Q: The target is a CDC27 family protein from Campylobacter fetus, possibly one domain of it: MIIKYAILLAEEFYKQNDYENAIKWAFTINSIDENEVKGWVIFAKAKYKIGKKEDALTVLNALQEKNISASIEELIEQIKKETL

The starting design is a 94-residue minibinder: DKELLEIIFKVAAKKGSPGARKKATKKAKENGFTPKTIKILVKIVVKDQVKNKKETEEYLKEVEKVVKDKNLSEEEKLDKLMDILFEVLAKNAQ

Modelled complex:
């Protein structure tokens, strides 16, 4: 139940360009379930938006090694090409 | 904060007394929740829990009225937003 609202909060803060709060609520998502990919994805995207490209890639590369996914691979390429 | 979300939803699920709601609101203030954060949470909860479109619009309008009221302090805004949150959760009995 509460993980749904943590995800929605993180997503809304990201949409509003409030990347500090997006990161905070992404941490909350993964404190509830450390395997919730949405938390790590929001964290990485927000880190990229505040100029921390390498932090974003580090997280996404770790996710891809554990859970090979076309969507994660596409996000990595978008960040490398700076087209996100 | 995971704990605060758990407390809020537990209070709502048990149709929490005015005292229990006040305690949860105090904990939100102590954990640094701002009116901005609670506004977003209330809007998310309204859109998720309230099925009637007109009722949804009425709640969202009420939220915006509180946020835009220049006669309210930040603390008063947070108090009123938490009241709306508990009302929505209690009515929809999740």
């Amino acid at each position: 139940m509460i993980i749904k609202y943590a995800i929605l909060l993180a997503e809304e803060f990201y949409k509003q360009n409030d990347y500090e709060n997006a990161i905070k609520w992404a941490f909350t998502i993964n404190s509830i379930d450390e395997n919730e990919v949405k938390g790590w994805v929001i964290f990485a995207k927000a880190k990229y938006k505040i100029g921390k490209k390498e932090d974003a890639l580090t997280v996404l590369n770790a996710l891809q090694e554990k859970n090979i996914s076309a969507s994660i691979e596409e996000l990595i390429e978008q960040i490398k090409k700076e087209t996100l | 904060d995971k704990e605060l979300l758990e407390i809020i939803f537990k209070v709502a699920a048990k149709k929490g007394s005015p005292g229990a709601r006040k305690k949860a609101t105090k904990k939100a203030k102590e954990n640094g929740f701002t009116p901005k954060t609670i506004k977003i949470l209330v809007k998310i909860v309204v859109k998720d829990q309230v099925k009637n479109k007109k009722e949804t619009e009425e709640y969202l309008k009420e939220v915006e009225k509180v946020v835009k009221d220049k006669n309210l302090s930040e603390e008063e805004k947070l108090d009123k937003l938490m009241d709306i949150l508990f009302e929505v959760l209690a009515k929809n009995a999740q």

How does it sit?

A: Binder helices 1 and 3 lie against a largely helical surface. On helix 1, L5 meets target I2 and W25, and F9 meets target I2 and Y5. On helix 3, I40, L41, I44 and V45 cover target Y5, L8, L9 and F13, flanked by salt bridges from binder K36 to target D18 and binder D48 to target K4. These structures, and every change in binding, are computed rather than measured.

Q: Is K2L/K36L/D48G a tighter or looser binder than the start?

A: Much looser, by prediction. Before the substitutions, K2 touches target I32, K36 rests on target F13, and D48 hydrogen-bonds to target Y5. The variant cannot be placed reliably. It removes the binder's half of both salt bridges, and glycine may loosen helix 3, but these effects cannot be separated.

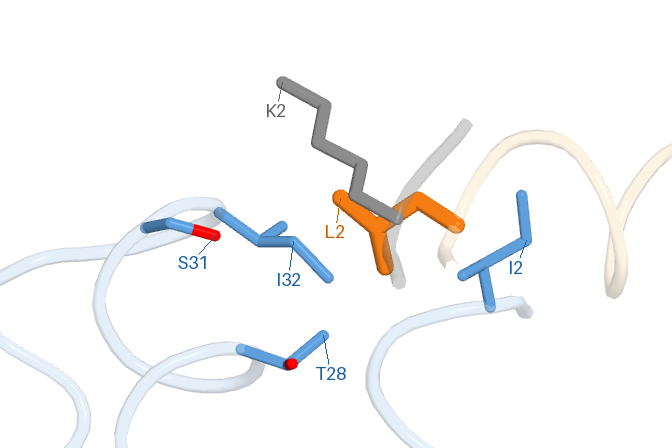
K2L beside target I2, T28, S31 and I32, with the old side chain gray, the new one orange and target residues blue. Only one of the repeated predictions is pictured each time, with dashes for its possible hydrogen bonds; some don't hold up in repeat predictions, and the text doesn't count them.

Q: How would you characterise L5A/I44V/Q49L?

A: Predicted binding is severely impaired, with no dependable pose. Shortening L5 and I44 probably uncovers hydrophobic surface, while leucine cannot make Q49's hydrogen bond to target Y5.

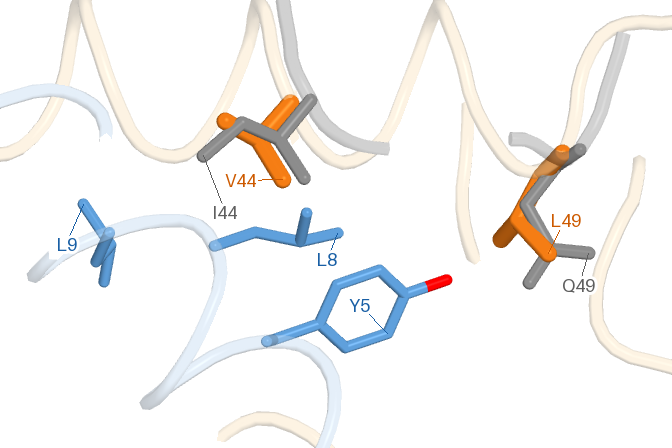
I44V/Q49L with target Y5, L8 and L9.

Q: Is F33L/I38L/E62A an improvement?

A: Yes, a predicted improvement, and it becomes the parent sequence. Loop residue 33 gives up its contact with target W25, and positions 38 and 62 make no lasting contact. Binder L4 now reaches target W25 and L5 reaches target A6, while T37 leaves target F13. The helices may settle differently, though no single substitution can be credited.

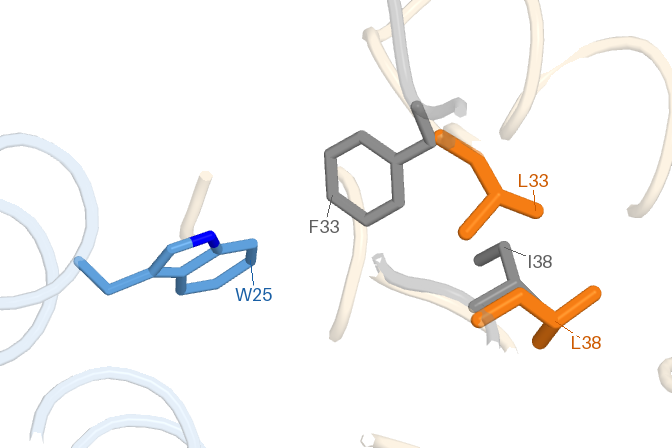
F33L/I38L with target W25.

Q: Is D1V/K2T/I40E an upgrade or a downgrade?

A: A downgrade in the model. V1 picks up target W25, but T2 loses target I32. E40 hydrogen-bonds to target Q16, yet abandons target L9 and brings a negative charge near target E12, a plausible penalty.

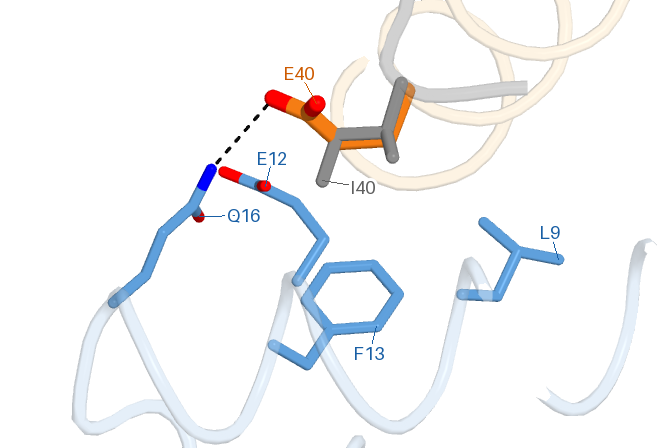
I40E with target L9, E12, F13 and Q16.

Q: Is D1Y/T37L/L41Y predicted to strengthen or weaken binding?

A: To weaken it greatly, leaving the placement uncertain. In the parent sequence, D1 only grazes the target, T37 touches target W25 and L41 touches target L9. Larger side chains may crowd this face of helix 3.

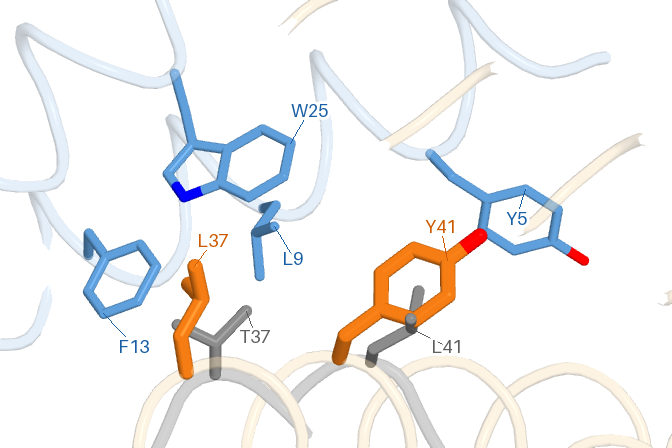
T37L/L41Y with target Y5, L9, F13 and W25.

Q: Does D1F/V45F bind more tightly or more loosely than the parent sequence?

A: Far more loosely, as modelled. F1 lies against target K24, W25 and T28, and F45 still meets target Y5. However, packing disappears between L4 and target W25, K36 and target F13, and D48 and target K4. The added rings may displace their neighbours.

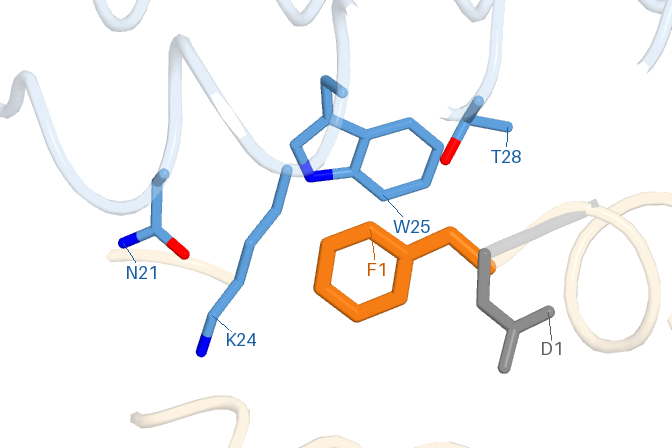
D1F with target N21, K24, W25 and T28.

Q: What is the outcome of L5F/I40V/Q49G?

A: Impaired binding is predicted. F5 adds target Y5 and L9, and V40 keeps isoleucine's partners, but G49 loses the hydrogen bond to target Y5 and L41 comes off target L9. Broader contact at one position apparently need not help the whole interface.

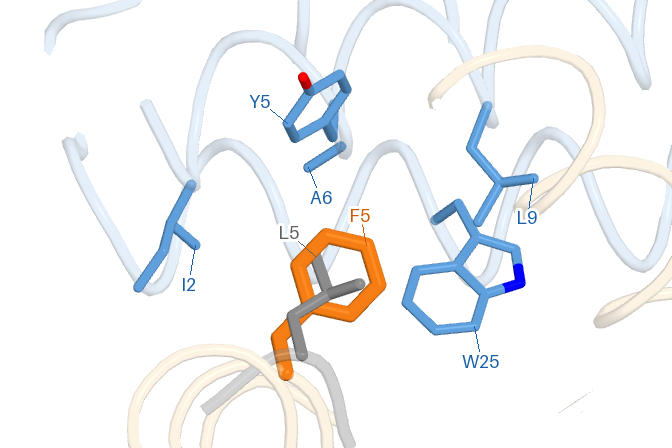
L5F with target I2, Y5, A6, L9 and W25.

Q: Does D1A/L5Q/E6D/V45R improve on the parent sequence?

A: No, it is computed to be a large step backward, without a credible pose. Polar glutamine replaces the leucine against target I2, A6 and W25, and charged arginine replaces the valine on target Y5. Either could disrupt nonpolar packing.

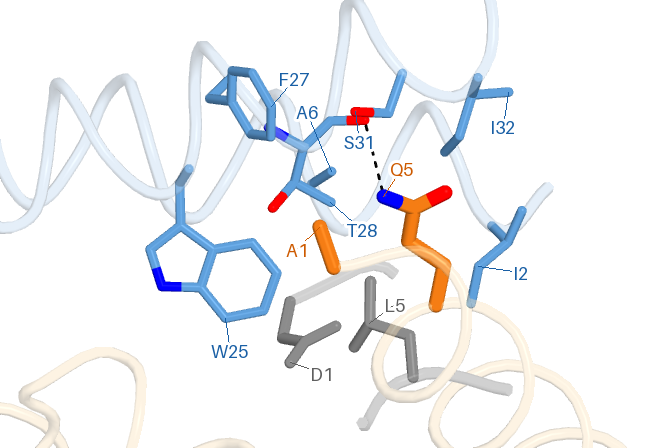
L5Q/D1A with target I2, A6, W25, F27, T28, S31 and I32.

Q: Upgrade or downgrade for E6K/A13P/K36L?

A: A predicted downgrade. K6 merely brushes target I2, where glutamate rests against it. L36 retains target F13 but forfeits the salt bridge to target D18. P13 makes no steady contact, though proline could distort helix 1.

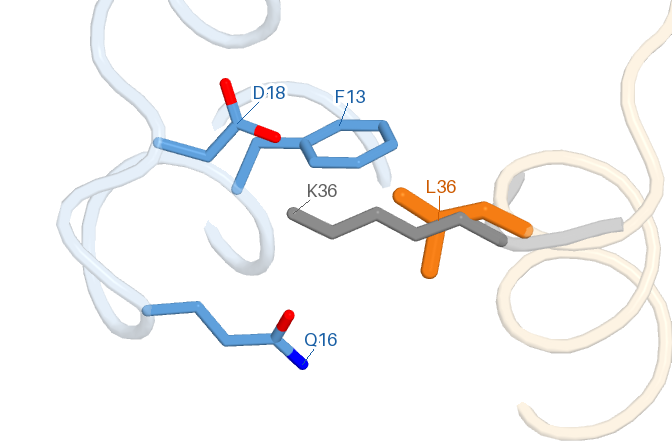
K36L with target F13, Q16 and D18.

Q: Should L5V/I40K strengthen or weaken binding?

A: It is expected to weaken it sharply, and no trustworthy pose emerges. Valine has less reach than L5 and suits helices less well, while lysine puts a charge where I40 covers target L9 and F13.

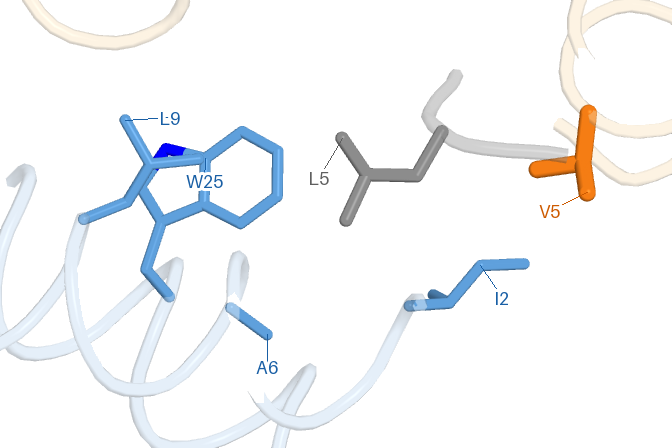
L5V overlaid on the parent's pose, with target I2, A6, L9 and W25.

Q: Is F9L/K15Q/V45I tighter or looser?

A: Neither; predicted affinity roughly matches the parent sequence, which stays. Binder L9 keeps phenylalanine's contacts with target M1 and Y5 and adds target I2. I45 still meets target Y5, and position 15 stays off the interface. These hydrophobic exchanges appear tolerated.

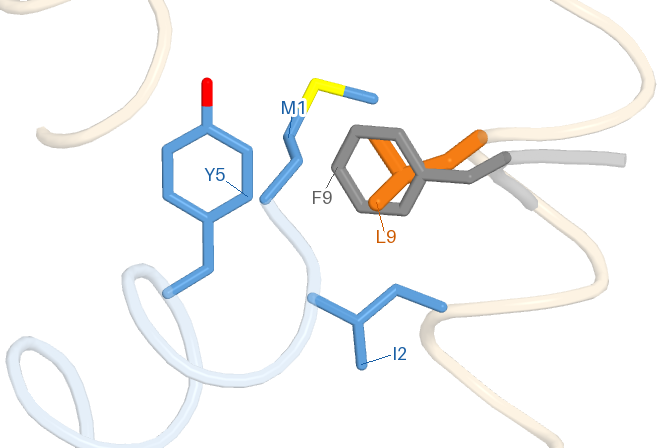
F9L with target M1, I2 and Y5.

Q: How would you describe K2A/V42T?

A: Computed binding is essentially unchanged, and the variant is not kept. Alanine still touches target I32, suggesting that lysine's charge is dispensable here. Position 42 has no stable target partner either way.

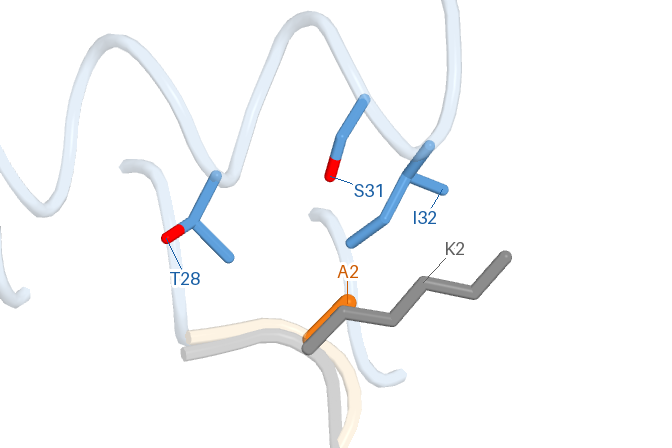
K2A with target T28, S31 and I32.

Q: Is V11I/I40R/V50G an improvement?

A: No, the prediction is a major setback, with no reliable arrangement. Of the replaced residues, only I40 consistently touches the target. Arginine might seem suited to target E12, but probably fits poorly on target L9 and F13. The other substitutions could also disturb the fold.

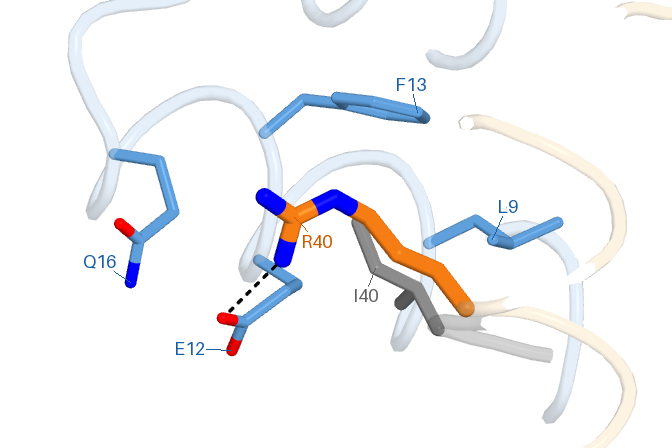
I40R with target L9, E12, F13 and Q16.

Q: Does D1M/L4I/K39R/L78I count as an upgrade or a downgrade?

A: A predicted upgrade, making it the new parent sequence. Binder M1 settles on target K24, W25 and T28, which aspartate only skims. Its flexible, nonpolar chain may suit that patch, although its contribution is not isolated. I4 loses target W25, L5 loses target A6, and T37 regains target F13. Positions 39 and 78 make no persistent contact.

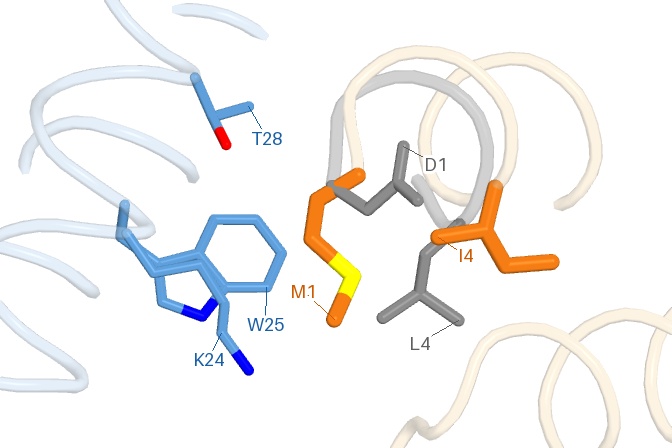
D1M/L4I with target K24, W25 and T28.

Q: Would K2N/I44F strengthen or weaken binding?

A: It is predicted to weaken it substantially. N2 keeps target I32 but loses the hydrogen bond that K2 makes in this parent to the backbone of target S31. F44 holds target Y5 and L8 but loses target L9, so the ring may fit less well than isoleucine.

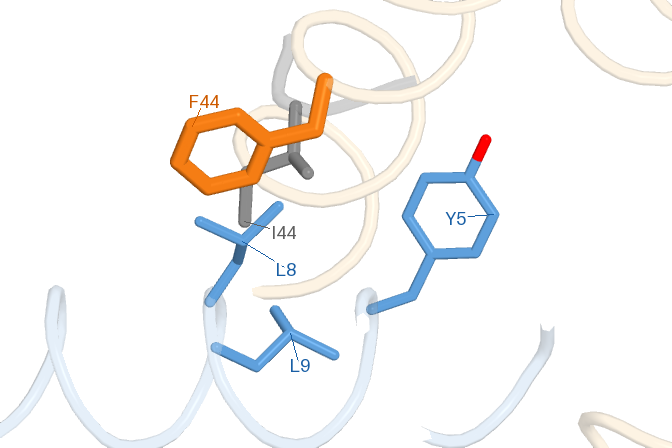
I44F with target Y5, L8 and L9.

Q: Is A12G/N92F a tighter or looser binder?

A: Tighter, by prediction, and it becomes the parent sequence. Neither position, in helices 1 and 5 respectively, steadily touches the target before or after. Binder L33 gains target W25, but the contacts do not clearly explain the result.

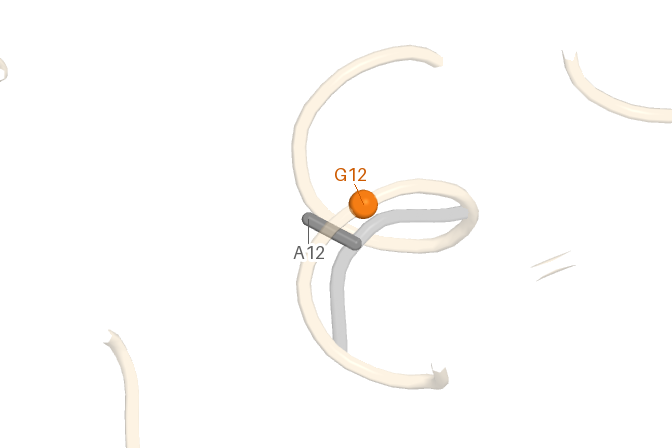
A12G, with no target residue close enough to draw.

Q: How does V42T/K43R fare?

A: Predicted binding is about the same, so the parent sequence stays. Both helix 3 positions lack a regular target partner, and renewed contact between L5 and target A6 brings no evident benefit.

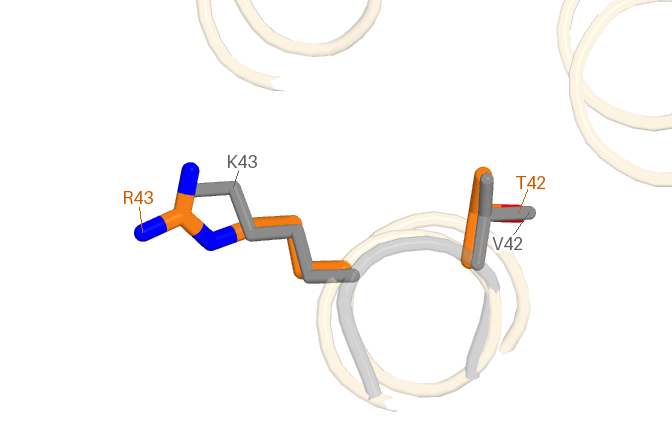
V42T/K43R, with no target residue near enough to show.

Q: Which design is best overall?

A: The one carrying D1M/L4I/A12G/F33L/I38L/K39R/E62A/L78I/N92F, predicted to bind far better than the start, with a confidently modelled interface: MKEILEIIFKVGAKKGSPGARKKATKKAKENGLTPKTLRILVKIVVKDQVKNKKETEEYLKAVEKVVKDKNLSEEEKIDKLMDILFEVLAKFAQ

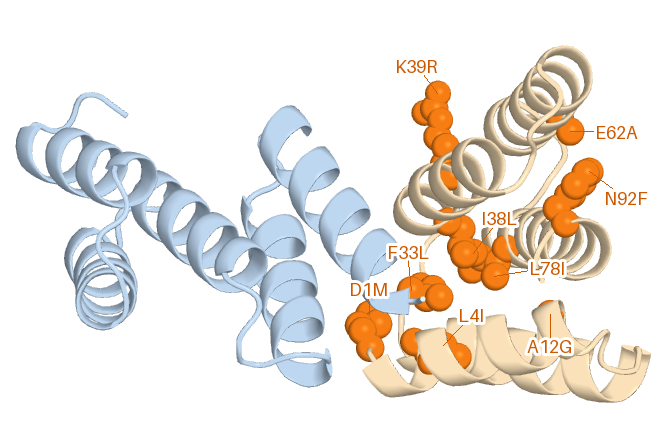
The final complex, with the target pale blue, the binder pale orange and side chains that differ from the start as orange spheres.

Q: What does this target want from a binder?

A: The predictions favor medium-sized hydrophobic side chains at the centre: L5 on target I2 and W25, and I40, L41, I44 and V45 across target Y5, L8, L9 and F13. Binder position 9 appears to accept phenylalanine or leucine, and position 45 valine or isoleucine. Binder M1, L33 and T37 gather around target W25. The favored designs also keep K36 paired with target D18, D48 with target K4, and both D48 and Q49 hydrogen-bonded to target Y5.

They disfavor variants with a charge at binder position 40, aromatic rings at 41, 44 or 45, a replacement for L5, or loss of those polar partners. Because the substitutions come in groups, each preference remains an inference.